Side-chain replacements in a minibinder against a FeoA-like protein

The target is a ferrous iron transporter FeoA-like domain-containing protein from Pseudomonadota, possibly just one domain of it. The site is a face of beta strands bordered by loops, which the 68-residue binder meets with its own sheet.

Target sequence: MTSAAITTRLALSPDTLLLTALAPNRVTTIVGLTAAQGENNSSGLLQRLAELGFMAGETISVLRRGPGGREPIAVQVGDTVFALRRHEASCIQVKALT

Starting binder sequence: MKFKIVHENRDDENSGFVLRDKKTREVYFLFIHNGEPPEVARPVGKGFVKASEEDAREAFKAYLAAVQ

Predicted structure:
């Protein structure tokens, strides 16, 4: 059983941010997946994101946002590219680059 | 057709499609926002630019084939 003492990847930290805040064409690393703000029942979405390859340790970048900076946004995880909604991208925590 | 749709995310207000050029294997994007012209993005170096009219028509053909 994993104890609470091994929870560093999901800790709140000033050096992480949600994928929605990542500037385009900046490569970083996924820290983990987390429920959307105010939601505690996102297990289906988080599992689907993990099955698509959104896992801690994977490289990730935003390739392009839709017109006017709107959703969906095109992201690359590993060698695969996806179009994500804001609510999906809000579940992906990444390392900040500053 | 030039493109194959390899991923999509649709709704009534805005939709996005990941396209793969079948010959070059490059990845393009098609964005469809309600009340606005479709926009197609073509890779250039490290980024993307608006695709030519020809490529935009080909991308839209792939989109139309997929909705049928």
């Amino acid at each position: 059983m994993t104890s609470a003492a091994i929870t560093t990847r999901l800790a709140l930290s000033p050096d992480t941010l949600l994928l929605t805040a990542l500037a385009p064409n900046r490569v970083t690393t996924i820290v983990g997946l987390t429920a959307a703000q105010g939601e505690n029942n996102s297990s289906g979405l988080l599992q689907r994101l993990a099955e698509l390859g959104f896992m801690a340790g994977e490289t990730i970048s935003v390739l392009r946002r839709g017109p006017g900076g709107r959703e969906p946004i095109a992201v690359q995880v590993g060698d695969t590219v996806f179009a994500l909604r804001r609510h999906e991208a809000s579940c992906i925590q990444v390392k900040a680059l500053t | 057709m030039k493109f194959k749709i390899v991923h999509e995310n649709r709704d009534d207000e805005n939709s996005g499609f990941v396209l793969r050029d079948k010959k070059t294997r490059e990845v393009y994007f098609l964005f469809i926002h309600n009340g606005e012209p479709p926009e197609v993005a073509r890779p250039v170096g490290k980024g993307f630019v608006k695709a030519s009219e020809e490529d935009a028509r080909e991308a839209f053909k792939a989109y139309l084939a997929a909705v049928q």

All structures and outcomes are computed rather than measured, with each effect judged by comparing predicted interfaces. Every trial replaces binder residues in the working design, the best variant so far, and is compared with it.

Trial 1. F48Y adds a hydroxyl to a ring on the binder's fifth strand that rests against target L63 and R64. The calculation strongly disfavors it, and F48 stays. The variant cannot be placed reliably on the target, so there are no contacts to explain the loss.

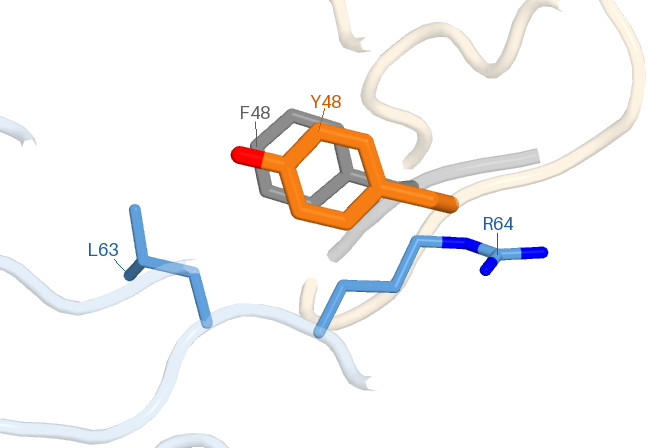
F48Y beside target L63 and R64, with the old side chain gray, the new one orange and target residues blue. Only one of the repeated predictions is pictured each time, with dashes for its possible hydrogen bonds; a bond that most other predictions lack is treated as absent in the text.

Trial 2. F29Y and E36M are made together. F29, on the third strand, touches target L63, R64, A74 and V81, while E36, on the fourth, forms a salt bridge with target R70. The pair is far inferior by the score and is dropped. No dependable binding geometry emerges. A buried hydroxyl or a lost charge pair could be responsible, but the two effects cannot be separated.

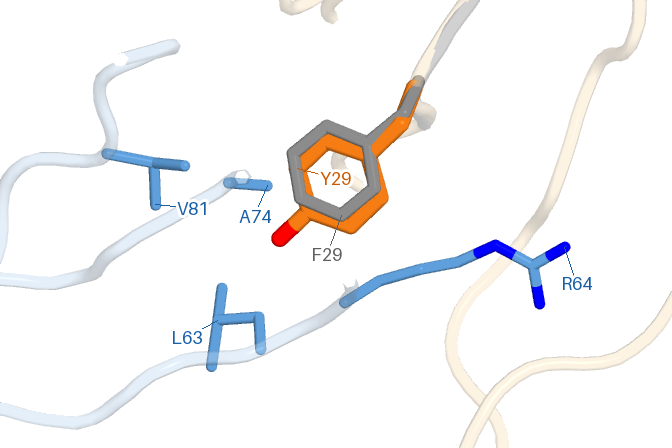
F29Y with target L63, R64, A74 and V81.

Trial 3. P38Y and P43I replace two fourth-strand prolines, neither in consistent contact with the target. Together they are predicted to strengthen binding greatly, and both enter the working design. Y38 lies against target P67, and I43 against target L63 and V81. Nearby, binder F29 trades target L63 and R64 for A83. The added nonpolar contact probably helps, as may a more regular strand without prolines, though neither replacement can take sole credit.

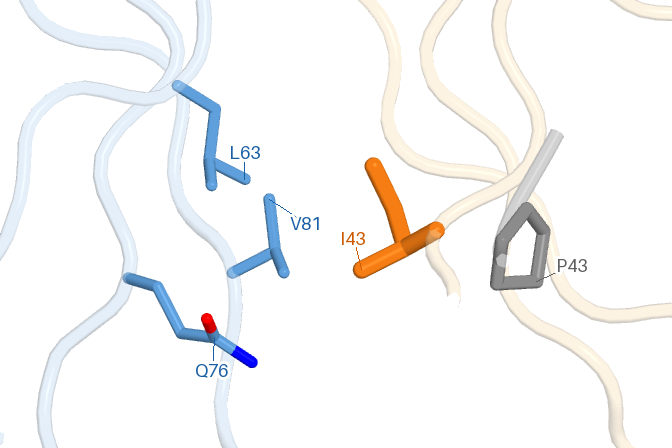
P43I with target L63, Q76 and V81.

Trial 4. Y38L puts a branched aliphatic side chain in place of the ring lying on target P67. This is predicted to be very harmful, so Y38 remains. Leucine still reaches P67, but binder F29 loses target V81. Aromatic faces stack well on proline rings, which may be why touching P67 is not enough.

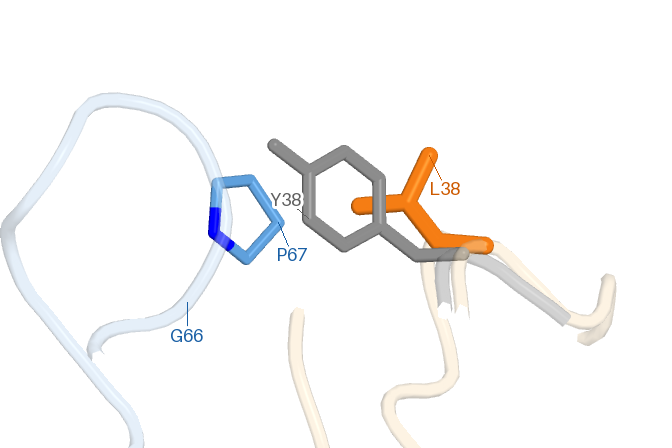
Y38L beside target G66 and P67.

Trial 5. F48D exchanges the ring against target L63 and R64 for a small acid. The calculation has no clear preference, and F48 is retained. Aspartate gives up L63 but forms a salt bridge with R64, plausibly offsetting the lost nonpolar contact.

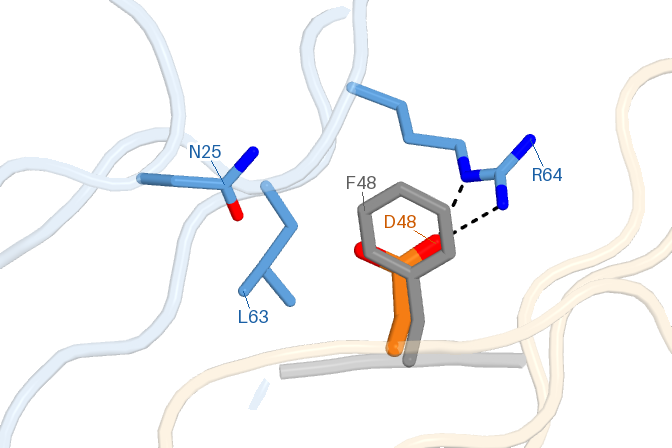
F48D with target N25, L63 and R64.

Trial 6. F29E and H33Y alter the third strand, where F29 covers target A74, V81 and A83, and H33 touches target P67. The combination is heavily disfavored by the calculation and is set aside. The modelled complex is too uncertain to interpret. Placing a charge on a nonpolar patch is the likelier cause, although H33Y may contribute.

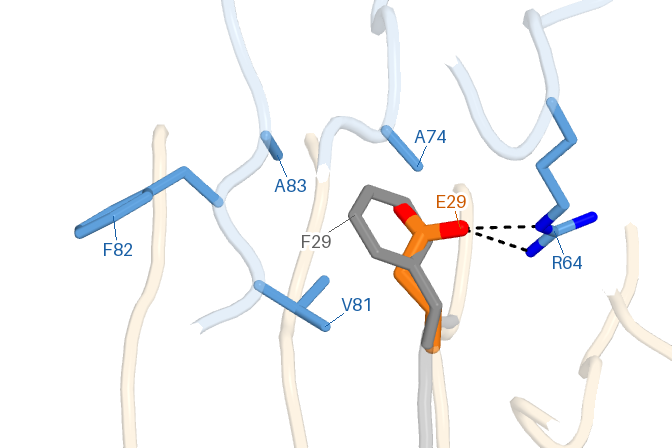
F29E with target R64, A74, V81, F82 and A83.

Trial 7. F48W enlarges the aromatic side chain that meets target L63 and R64. It is superior by the score and joins the working design. Tryptophan keeps both contacts and adds a hydrogen bond to the backbone of L63. The indole seems to suit this spot by combining a broad packing surface with a well-placed NH donor.

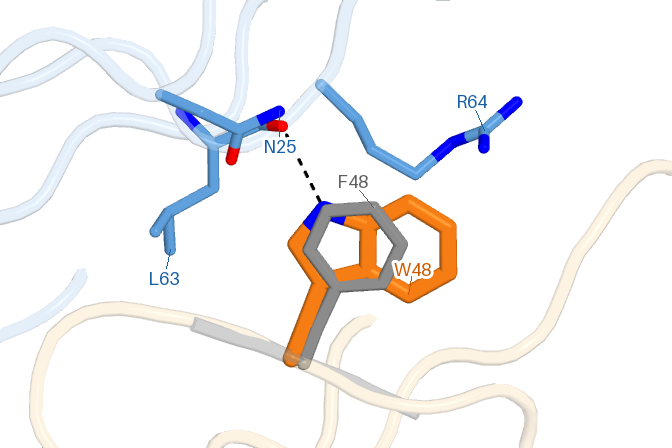
F48W with target N25, L63 and R64.

Trial 8. H33R substitutes a long, positive side chain for the histidine touching target P67. The replacement is predicted to be harmless but brings no gain, so it is not kept. Arginine also contacts P67, and binder K46 picks up target V27. The proline contact apparently does not require histidine.

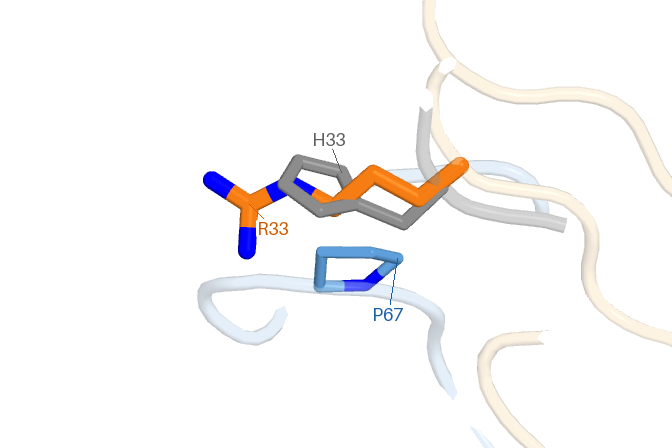
H33R beside target P67.

Trial 9. A41I adds bulk at a fourth-strand position that has no stable target contact in the working design. The calculation favors it, and it is carried forward. I41 only grazes target R64, while binder W48 gains a hydrogen bond to target N25. Direct contact explains little here. The beta-branched side chain may instead steady the strand or help position its neighbors.

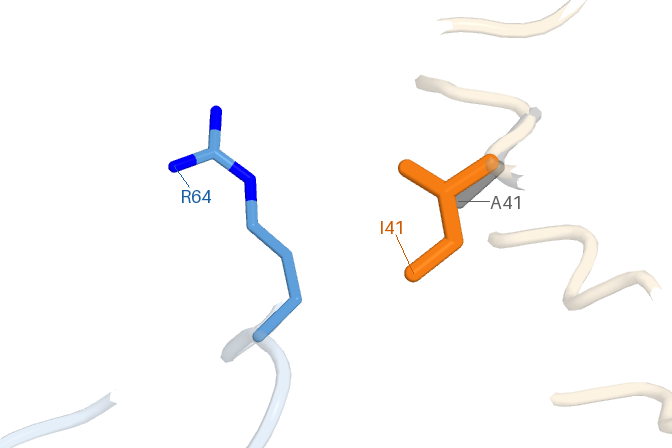
A41I beside target R64.

Trial 10. H33E and K46D introduce two acids. H33 touches target P67, while the loop residue K46 forms a hydrogen bond with the backbone of target G78 and a salt bridge with target D79. The variant is about level by the score, and neither replacement is adopted. E33 keeps P67, D46 meets target V27 instead of the lysine's partners, and binder I43 gains target L63. These gains may balance the losses, which include the packing of binder E39 against target R64.

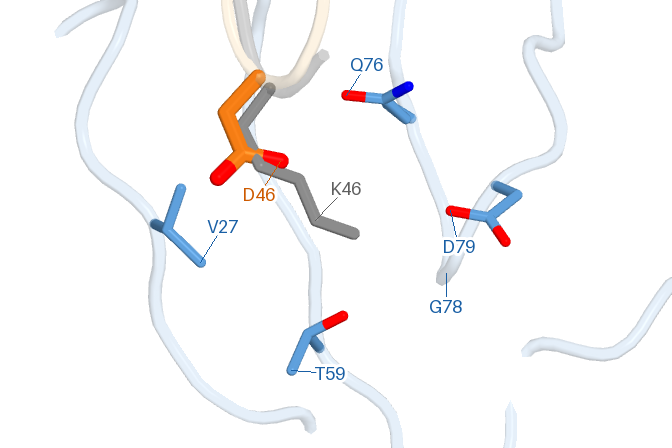
K46D with target V27, T59, Q76, G78 and D79.

Trial 11. H7M changes a first-strand residue that lies against target F82 and A83 and hydrogen-bonds to the A83 backbone. Predicted binding is essentially unchanged, and H7 stays. Methionine loses the hydrogen bond but touches both residues, and binder I43 gains target L63. Covering this surface may matter more than the polar link.

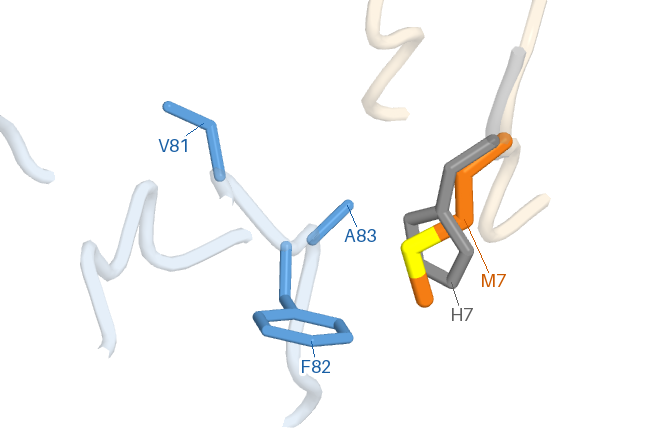
H7M with target V81, F82 and A83.

Trial 12. R10K swaps one positive side chain for another at a loop position that only brushes target R85. The calculation is indifferent, so R10 is kept. Lysine makes the same marginal contact, suggesting that neither side chain contributes much.

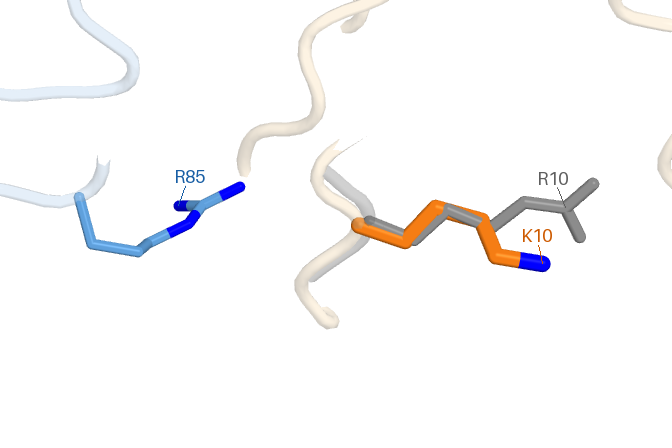
R10K beside target R85.

Trial 13. K46N puts a neutral amide in place of the lysine linked to target G78 and D79. It is predicted to be neither helpful nor harmful, and the working design stands. Asparagine rests on target V27 instead, and binder I43 again gains target L63. The salt bridge to D79 therefore looks dispensable.

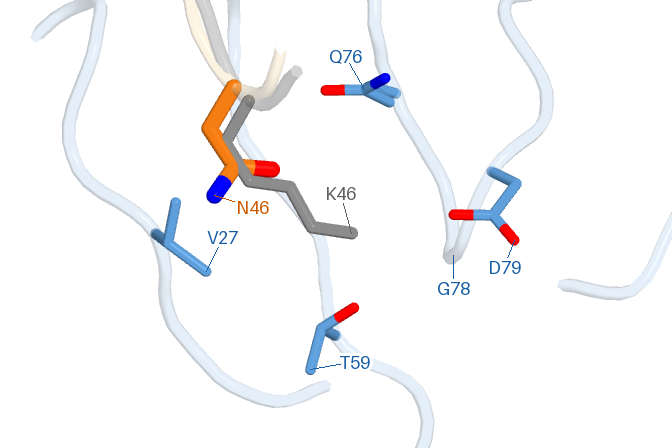
K46N with target V27, T59, Q76, G78 and D79.

Trial 14. N9Q and Y38Q place glutamine at two positions. N9, on the first strand, hydrogen-bonds to the target's A83 backbone, R85 and E88, while Y38 covers target G66 and P67. The pair is predicted to weaken binding sharply and is discarded. Q9 keeps the bonds to A83 and E88 but loses those to R85, Q38 scarcely reaches P67, and binder H7 parts from A83. Trial 4 suggests that removing the ring could explain much of this, leaving the cost of N9Q uncertain.

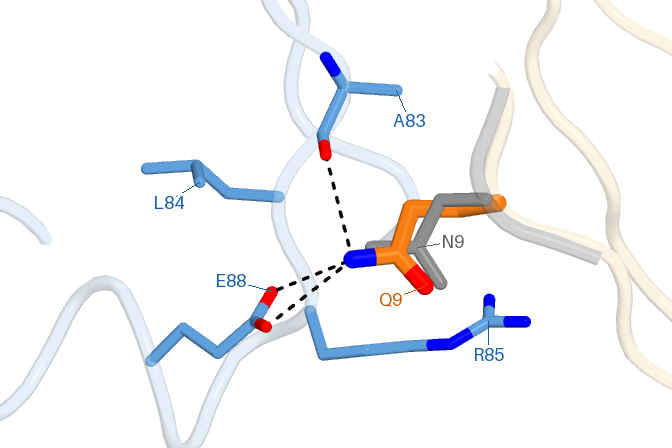
N9Q with target A83, L84, R85 and E88.

Trial 15. F29L puts a smaller nonpolar side chain where the ring spans target A74, V81 and A83. It is inferior by the score, and F29 remains. Leucine reaches only A74, which binder F31 now touches too. Hydrophobic character alone seems insufficient without the breadth to cover the patch.

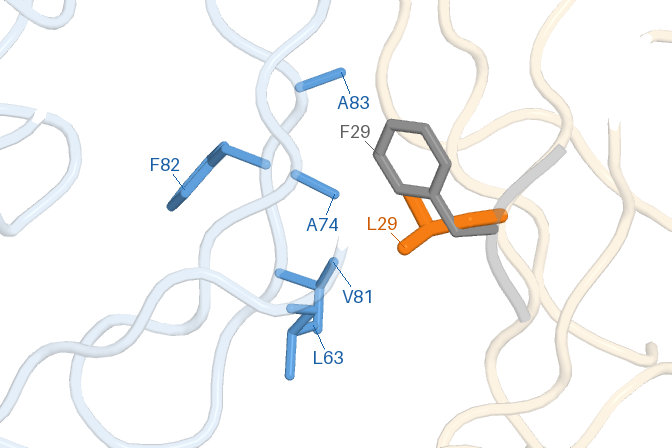
F29L with target L63, A74, V81, F82 and A83.

Trial 16. D11Y replaces a loop acid that forms a salt bridge with target R85 but also sits near the like charge of target E71. The calculation disfavors the change, so D11 stays. Tyrosine lies against R85 without the charge pairing, and binder N9 loses its backbone hydrogen bond to that arginine. The attraction to R85 probably outweighs any repulsion from E71.

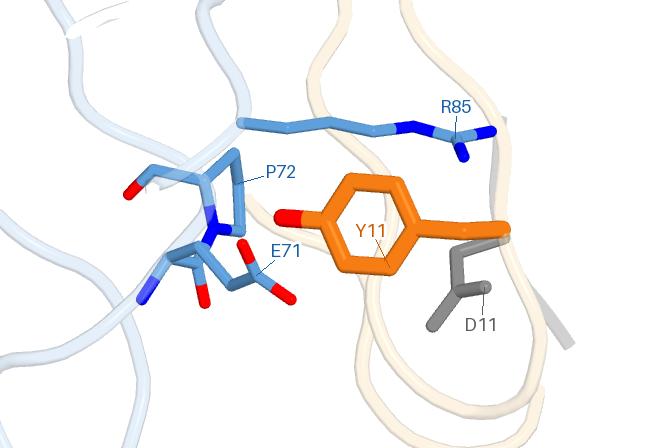
D11Y with target E71, P72 and R85.

Trial 17. I43L and W48Q are combined. I43 touches target V81, while W48 lies on target L63 and R64 and hydrogen-bonds to target N25 and the L63 backbone. The pair is predicted to be harmful and is not taken forward. L43 contacts L63 and V81, and Q48 keeps both hydrogen bonds but loses R64. Binder G45 and K46 also lose their links to target Q76, G78 and D79. Reduced packing or a shifted loop could be the cause, and neither replacement is tested alone.

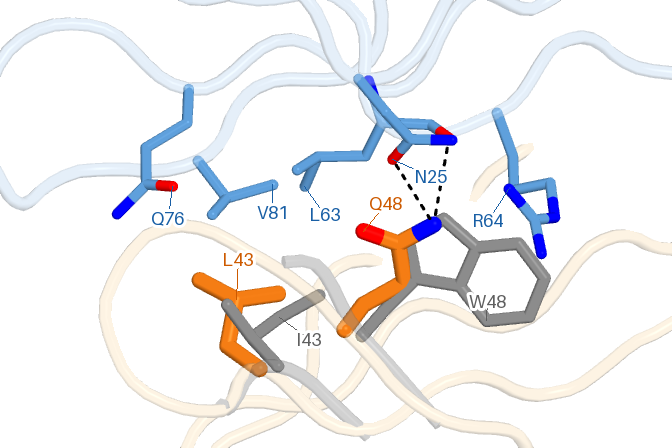
W48Q and I43L with target N25, L63, R64, Q76 and V81.

Trial 18. E39D shortens a fourth-strand acid that both lies along target R64 and pairs with its charge. The two designs are roughly equal by the score, and E39 is retained. Aspartate keeps the salt bridge without the packing, while binder I41 settles against R64, perhaps compensating.

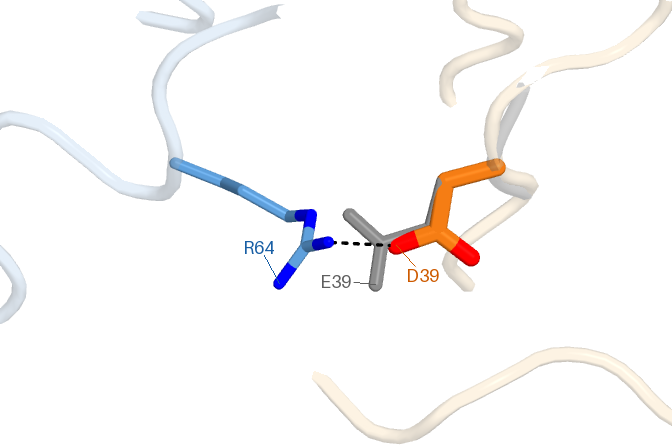
E39D beside target R64.

The best design in the series is that of trial 9, carrying P38Y, A41I, P43I and F48W. It is far superior to the start by the score, and its interface is predicted with confidence.

Final binder sequence: MKFKIVHENRDDENSGFVLRDKKTREVYFLFIHNGEPYEVIRIVGKGWVKASEEDAREAFKAYLAAVQ

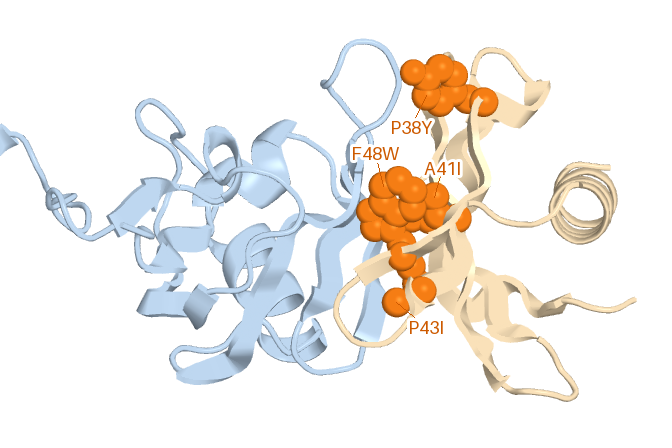
The final complex, with the target pale blue, the binder pale orange and side chains that differ from the start as orange spheres.

The predictions favor broad nonpolar coverage of this target. That means phenylalanine at binder position 29 over target A74, V81 and A83, tyrosine at 38 against target G66 and P67, and tryptophan at 48 on target L63 and R64. They also favor isoleucine at binder position 41 and, in combination with Y38, at 43. Around target R85 they prefer an acid at binder position 11, alongside the hydrogen bonds of binder N9. Binder positions 7, 10, 33, 39 and 46 tolerate the replacements tried.

The calculation argues against leucine at binder positions 29 and 38 and tyrosine at 11 and 48. Polar groups at 29 and the original prolines at 38 and 43 also look best avoided, though that evidence comes only from paired replacements.